# Mutational analysis of a nanobody designed against an XdhC family protein

The target is an XdhC family protein from a Thermoanaerobaculia bacterium, possibly a single domain of it: MTETVDSLLAASAAEGETVALATVVAGPGTGSRLLVWPAGHTFGDLGWPRLNQRVALYAEQMFDRGAGAPLIKRFAVPGAAEAEVRIDFLSGTAR

The starting binder is a 122-residue nanobody (VHH): QVQLVESGGGLVQAGGSLRLSCAASGSISSILVMGWYRQAPGKQRELVAVINSGGNSNYADSVEGRSTISSDNAKNTVYLQLSSLKPEDTAVYYCNAIILFRGGPPGFGEYWGQGTQVTVSS

In silico complex, binder last:
Amino acid sequence: MTETVDSLLAASAAEGETVALATVVAGPGTGSRLLVWPAGHTFGDLGWPRLNQRVALYAEQMFDRGAGAPLIKRFAVPGAAEAEVRIDFLSGTAR
Amino acid sequence: QVQLVESGGGLVQAGGSLRLSCAASGSISSILVMGWYRQAPGKQRELVAVINSGGNSNYADSVEGRSTISSDNAKNTVYLQLSSLKPEDTAVYYCNAIILFRGGPPGFGEYWGQGTQVTVSS
Repeated sequence: MTETVDSLLAASAAEGETVALATVVAGPGTGSRLLVWPAGHTFGDLGWPRLNQRVALYAEQMFDRGAGAPLIKRFAVPGAAEAEVRIDFLSGTAR
Repeated sequence: QVQLVESGGGLVQAGGSLRLSCAASGSISSILVMGWYRQAPGKQRELVAVINSGGNSNYADSVEGRSTISSDNAKNTVYLQLSSLKPEDTAVYYCNAIILFRGGPPGFGEYWGQGTQVTVSS
């Protein structure tokens, strides 16, 4: 079985799980994606281990606060640059 | 299959306004998130605005105060109103959506439109 961001999104939807999908939408790493579950585990890579960790922590905090709106947040990355990351909170129980 | 079709682009003079539309069609259970991106020649694609099914929205700094994203859930359509247009707003504007499928195994899909050209002349 080959796990990808898309296959794990499908599995989360099938089980009714809520998951956060982080996408770099501007800056270094544009197009990279990371999944974050409420329990704190992740899948994917935004380009740097520290960026992955910071985004995962932020998403976990937003799960605790019940955030549902799409979020846009900038994170510092190596080279005095910033990555702009969009975070969507997705649930298979969209009723 | 899901299709996203943008409309409303065109040539407009600086200071003018446009309303872009993106209609989703096909085998859709629900639309969870819709958004707009743009790409000017020689530049990276950038986020413009995003809205979820509950009507909550966020904007990139470059367009905040000059744009409004809204949705019409009955028509599976999202709108982007752009005002006070400047030549630097010239770009291809792309619709993006995250859509839940139900029918067989449920799943999320991410879809992109083909883009609509906005050209702002002085």

The site spans a target helix, an adjoining sheet and nearby loops. The binder's CDR3 lies against helix residues Leu9, Ala13 and Ala14 and the stretch from Asp88 to Gly92, while CDR2 meets Gly68 to Ile72. Target Arg33, Arg74 and Arg86 offer polar contacts.

All structures and changes in binding described here come from computational prediction, not from experiment. Residues are numbered sequentially along each chain, rather than by an antibody scheme. Each candidate adds binder mutations to the reference, the best design so far, and is compared with it.

## 1. Candidate N58R/N96Y/L100A

N58R/N96Y/L100A ranks far below the starting design. In the reference, binder Asn58 hydrogen-bonds to the target's Pro70 backbone, Asn96 hydrogen-bonds to Arg86, and Leu100 rests on Gly92. The candidate has no reliable pose. Larger side chains may disrupt both bonds, and alanine offers less packing surface, but these effects cannot be separated.

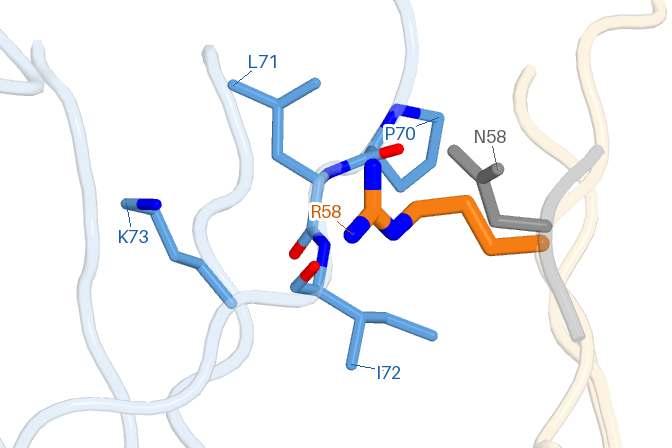
N58R overlaid on the reference near target Pro70 and Ile72, with the old side chain gray, the new one orange and target residues blue. The close-ups each come from a single predicted structure, whose polar contacts are dashed; the text goes by what most predictions agree on, which may be fewer bonds.

## 2. Candidate F108Y

F108Y is predicted to bind more weakly. Binder Phe108 in CDR3 lies against target Leu9, Ala13 and Leu90 to Gly92, whereas the tyrosine variant cannot be placed with confidence. The added hydroxyl may be poorly suited to this largely nonpolar patch.

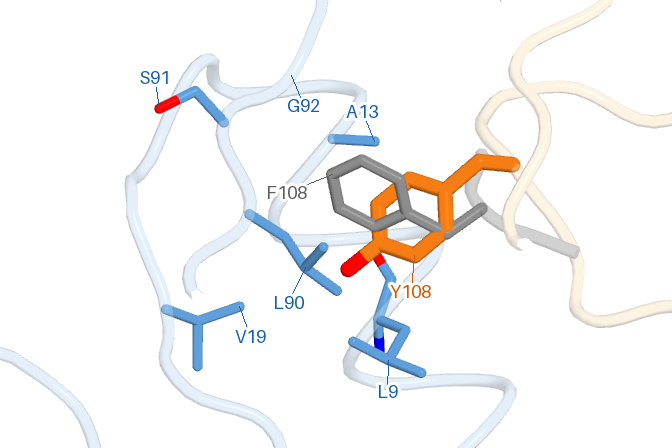
F108Y near target Leu9, Ala13 and Leu90.

## 3. Candidate N56D/Y59I/F108Y

N56D/Y59I/F108Y also ranks lower. Binder Asp56 keeps the contact with target Ala69, while Ile59 loses a marginal one with Ile72. Tyr108 still packs against target Leu9, Ala13 and Leu90 and hydrogen-bonds to the Gly92 backbone. The hydroxyl can therefore be accommodated, though the new bond brings no net benefit in this combination.

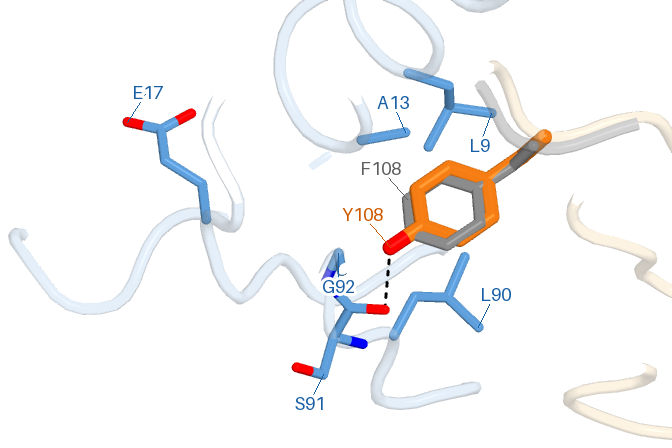
F108Y near target Leu9, Leu90 and Gly92.

## 4. Candidate V33W/Y59R

By the model, V33W/Y59R is much less likely to bind. Binder Val33 in CDR1 sits against target Asp88, and Tyr59 only grazes Ile72. No dependable pose emerges. Tryptophan may be too large for the space beside Asp88, although the arginine could contribute.

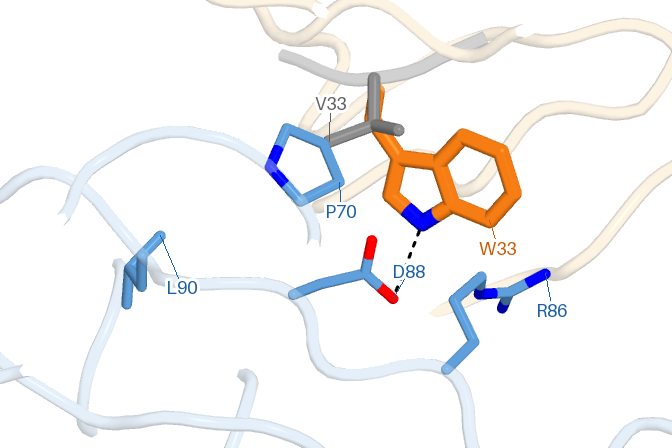
V33W near target Arg86, Asp88 and Leu90.

## 5. Candidate I98S/F108I

I98S/F108I is predicted to diminish binding sharply. Binder Ile98 and Phe108 both cover target Leu90, with Ile98 also meeting Asp88 and Phe108 reaching the helix. The candidate's position is uncertain. Shrinking both side chains plausibly strips too much nonpolar surface from CDR3.

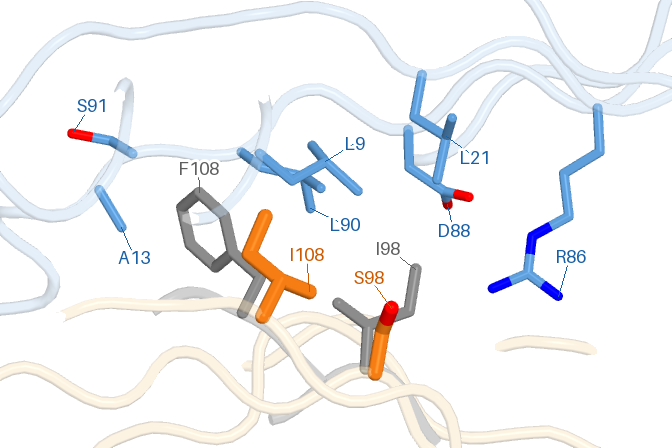
I98S/F108I overlaid on the reference near target Leu9, Asp88 and Leu90.

## 6. Candidate V50G/L100I/G107H

V50G/L100I/G107H ranks far lower. Binder Val50 in CDR2 nestles among target Pro70, Ile72 and Arg86, Leu100 meets Gly92, and Gly107 skims Ala10 and Ala13. With no trustworthy pose, the cause is unresolved. Glycine could leave a cavity at position 50, and histidine could crowd the helix.

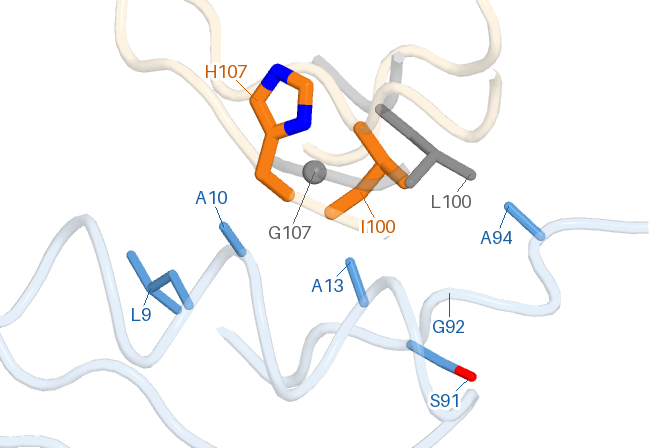
L100I/G107H overlaid on the reference near target Ala10, Ala13 and Gly92.

## 7. Candidate L100T

The model finds L100T less likely to bind. Binder Leu100 packs against target Gly92, and the threonine variant yields no convincing pose. This position appears to prefer a larger, fully nonpolar side chain.

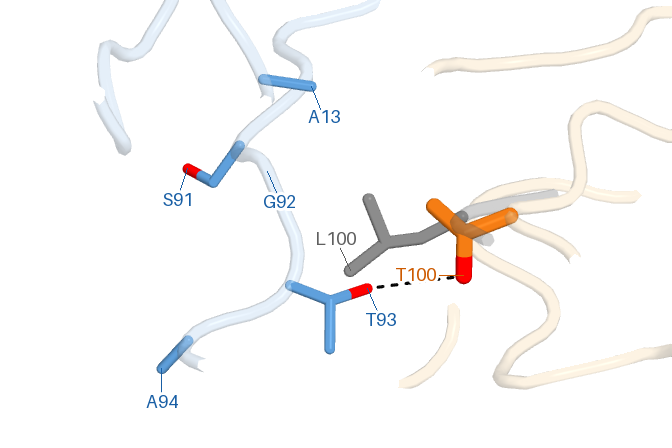
L100T near target Ala13, Ser91 and Gly92.

## 8. Candidate N96F/E110D

Much weaker binding is predicted for N96F/E110D. In the reference, binder Asn96 hydrogen-bonds to target Arg86 and Glu110 forms a salt bridge with Arg33. The candidate is not reliably placed. Phenylalanine cannot make the first bond and aspartate may be too short for the second, so either mutation could be responsible.

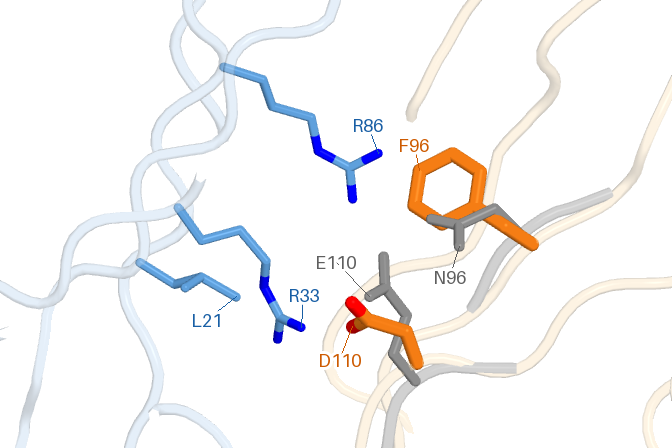
N96F/E110D overlaid on the reference near target Arg33 and Arg86.

## 9. Candidate N56E/L100I

N56E/L100I is predicted to bind more tightly and becomes the reference. Binder Glu56 touches target Ala69 as asparagine did, and Ile100 touches Gly92 as leucine did. Isoleucine preserves the size and nonpolar character of position 100, but the unchanged partners do not explain the gain.

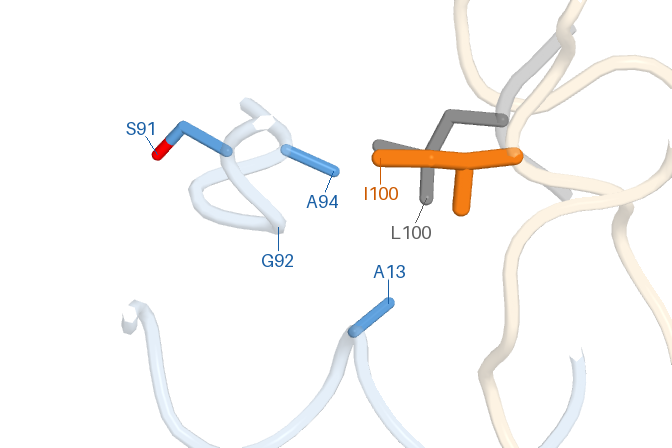
L100I near target Ala13, Ser91 and Gly92.

## 10. Candidate S30R/I98L/G107S

S30R/I98L/G107S ranks higher, and all three mutations are carried forward. Binder Arg30 in CDR1 hydrogen-bonds to the target's Ser91 backbone, where serine had no steady partner. Leu98 trades packing on target Leu90 for glancing contacts with Leu21, Arg33, Arg86 and Asp88, and Ser107 only brushes Ala10.

Elsewhere, binder Ile100 gains target Ala10 and Ala13, and Pro106 gains Ala10. The benefit may come from the new bond or from CDR3 settling against the helix.

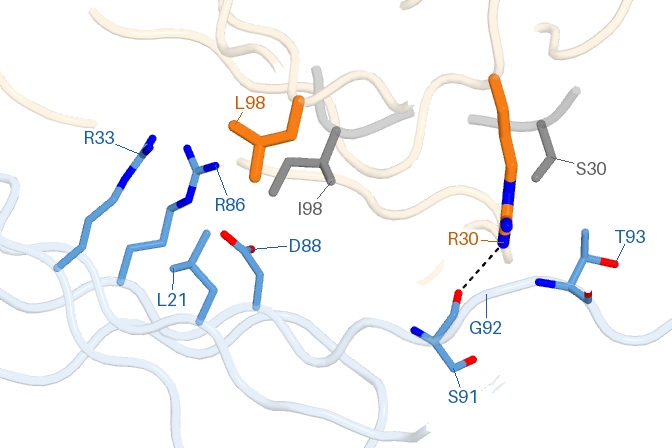
S30R/I98L near target Leu21, Asp88 and Ser91.

## 11. Candidate R30L/R102S/F108Y

R30L/R102S/F108Y is predicted to diminish binding. Binder Leu30 rests on target Thr93 but cannot keep the bond to Ser91, and position 102 has no steady partner before or after. Phe108, which now contacts target Asp6, Leu9 and Ala10, loses Ala10 on becoming tyrosine. Either lost contact could matter.

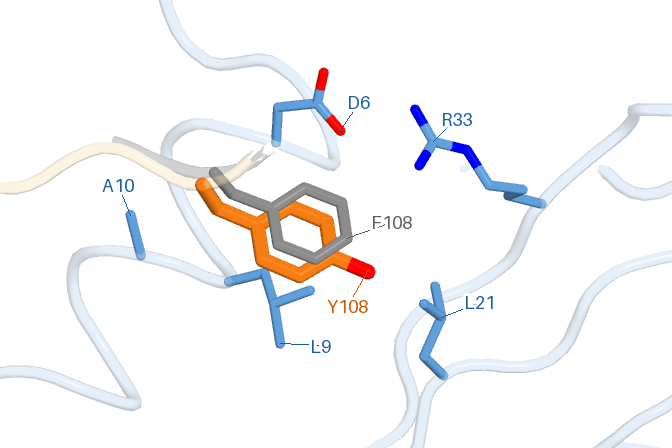
F108Y near target Asp6, Leu9 and Ala10.

## 12. Candidate V50I/Y59F

V50I/Y59F ranks about level with the reference and is not retained. Binder Ile50 adds target Ile72 to its contacts with Pro70 and Arg86, while Phe59 remains peripheral. Binder Asn58 gains packing on target Pro70 as Asn52 loses it, and Arg30 reaches Ala94. These conservative mutations seem to redistribute contacts without improving the fit.

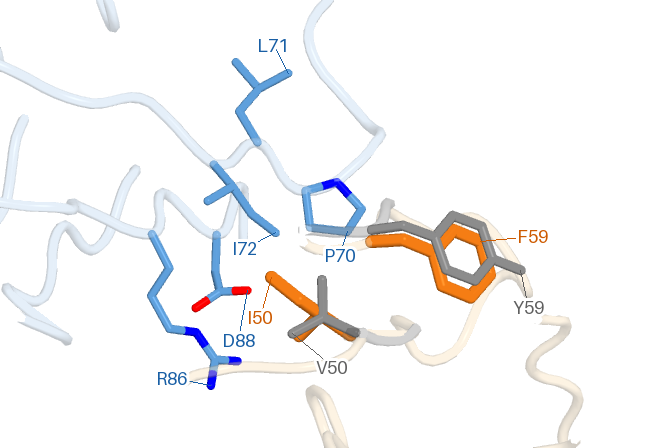
V50I/Y59F near target Pro70, Ile72 and Arg86.

## 13. Candidate V33T

V33T is predicted to boost binding and joins the reference. Binder Thr33 keeps valine's packing against target Asp88 and adds hydrogen bonds to Arg86 and Asp88. Threonine has nearly the same shape as valine, so its hydroxyl probably satisfies these charged neighbors without crowding them. The gain comes despite binder Ile100 and Phe108 losing contact with target Ala10.

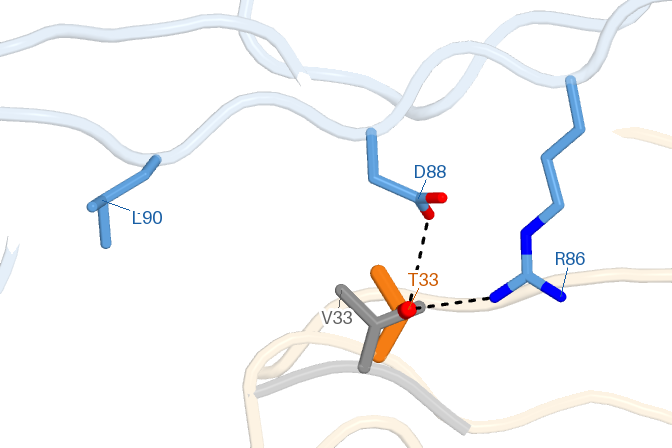
V33T near target Arg86, Asp88 and Leu90.

## 14. Candidate G104R/P106W

G104R/P106W is more likely to bind, by the model, and becomes the reference. Binder Trp106 covers target Ala10, Ala13 and Ala14, adding Ala13 to proline's contacts, while Arg104, like glycine, has no steady partner. Binder Ile100 gains target Leu9, and Arg30 loses its bond to Ser91. Small alanines leave room for a broad ring on the helix, a plausible source of the gain, although tryptophan is not tested alone.

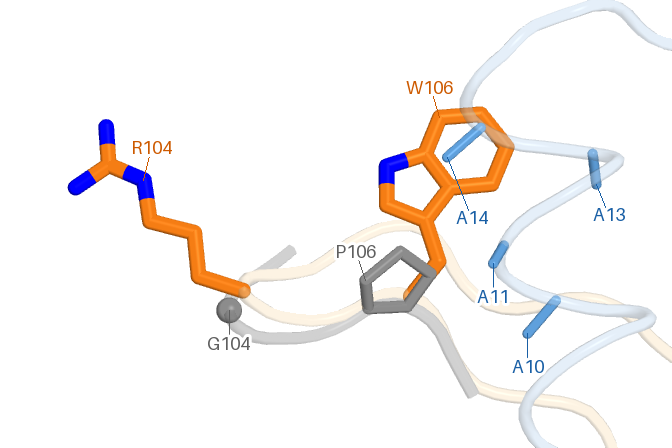
G104R/P106W near target Ala10, Ala13 and Ala14.

## 15. Candidate L32M/S107N

L32M/S107N leaves predicted binding essentially unchanged, so the reference stands. Binder Met32 extends beyond leucine's partner, target Leu90, to Leu9, Asp88 and Phe89, and Ile100 also gains Leu90. Asn107 merely grazes target Ala10, as serine does. The wider packing does not translate into a higher rank.

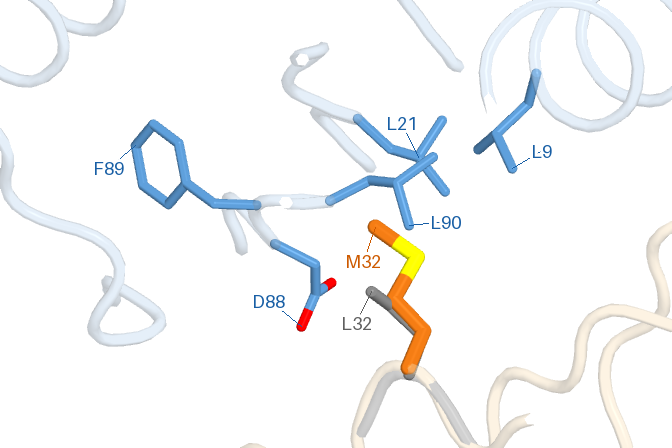
L32M near target Leu9, Asp88, Phe89 and Leu90.

## 16. Candidate V50M/N52L

V50M/N52L is predicted to bind far more weakly. Binder Val50 fits among target Pro70, Ile72 and Arg86, while Asn52 lies on Pro70 and hydrogen-bonds to the Gly68 backbone. No reliable pose is found. Leucine cannot supply that bond, and methionine may be too long for valine's space.

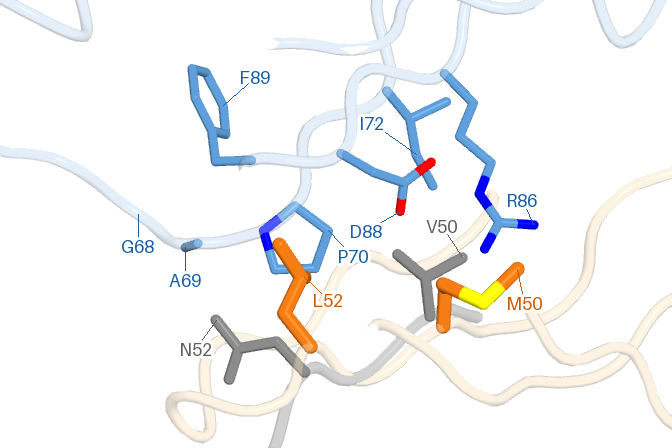
V50M/N52L overlaid on the reference near target Gly68, Pro70, Ile72 and Arg86.

## 17. Candidate V50E/W106F

V50E/W106F ranks far lower. The mutations replace binder Val50, beside target Pro70, Ile72 and Arg86, and Trp106, on the helix alanines. The resulting pose is uncertain. Glutamate may place a charge among nonpolar groups despite the nearby arginine, and phenylalanine offers the helix a smaller ring.

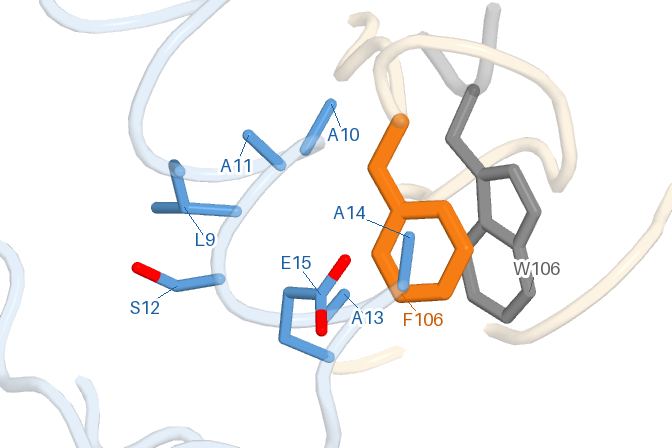
W106F overlaid on the reference near target Ala10, Ala13 and Ala14.

## 18. Candidate S57I/F108Y

The model makes S57I/F108Y much less likely to bind. Binder Ser57 is only marginally in contact with target Pro70, whereas Phe108 packs against Asp6, Leu9 and Leu21. The candidate cannot be placed reliably. Every candidate with Tyr108 ranks lower, which suggests a role for the hydroxyl, though Ile57 may add to the loss.

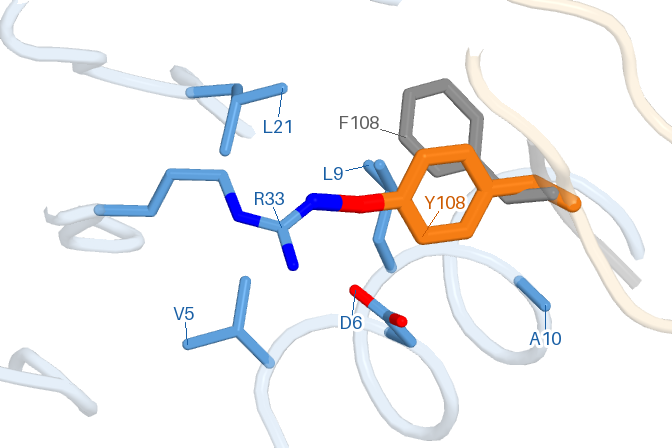
F108Y near target Asp6, Leu9 and Leu21.

## The resulting design

Candidate 14 is the best overall. It carries S30R/V33T/N56E/I98L/L100I/G104R/P106W/G107S, ranks far above the start and has a confidently predicted interface.

Its sequence is: QVQLVESGGGLVQAGGSLRLSCAASGSISRILTMGWYRQAPGKQRELVAVINSGGESNYADSVEGRSTISSDNAKNTVYLQLSSLKPEDTAVYYCNALIIFRGRPWSFGEYWGQGTQVTVSS

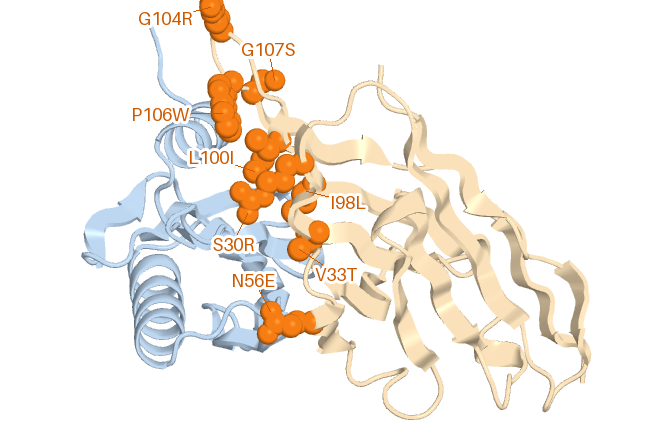
The final complex, with the target pale blue, the binder pale orange and side chains that differ from the start as orange spheres.

## What the predictions favor

On the target helix, the predictions favor large nonpolar binder side chains: Ile100 against Leu9 and Ala13, Trp106 across the alanines, and Phe108 against Asp6, Leu9 and the neighboring strand's Leu21. On the sheet, they favor small hydrogen-bonding groups at the charged residues. Binder Thr33, the only gain isolated to one mutation, engages target Arg86 and Asp88, with Asn96 and framework Tyr37 also bonding to Arg86.

The rest of the modelled interface rests on retained residues. Binder Leu32 covers target Leu90, and Leu47 and a compact Val50 pack around Ile72 and Arg86. Binder Asn52 and Asn58 bond to the backbone of target Gly68 and Pro70, while Asp61 and Glu110 pair with Arg74 and Arg33.

The clearest mutations to avoid are tyrosine at binder position 108 and threonine at 100. Evidence from combined mutations also argues against bulk at 33 or 96, glycine, methionine or glutamate at 50, and removing the hydrogen-bonding asparagines of CDR2.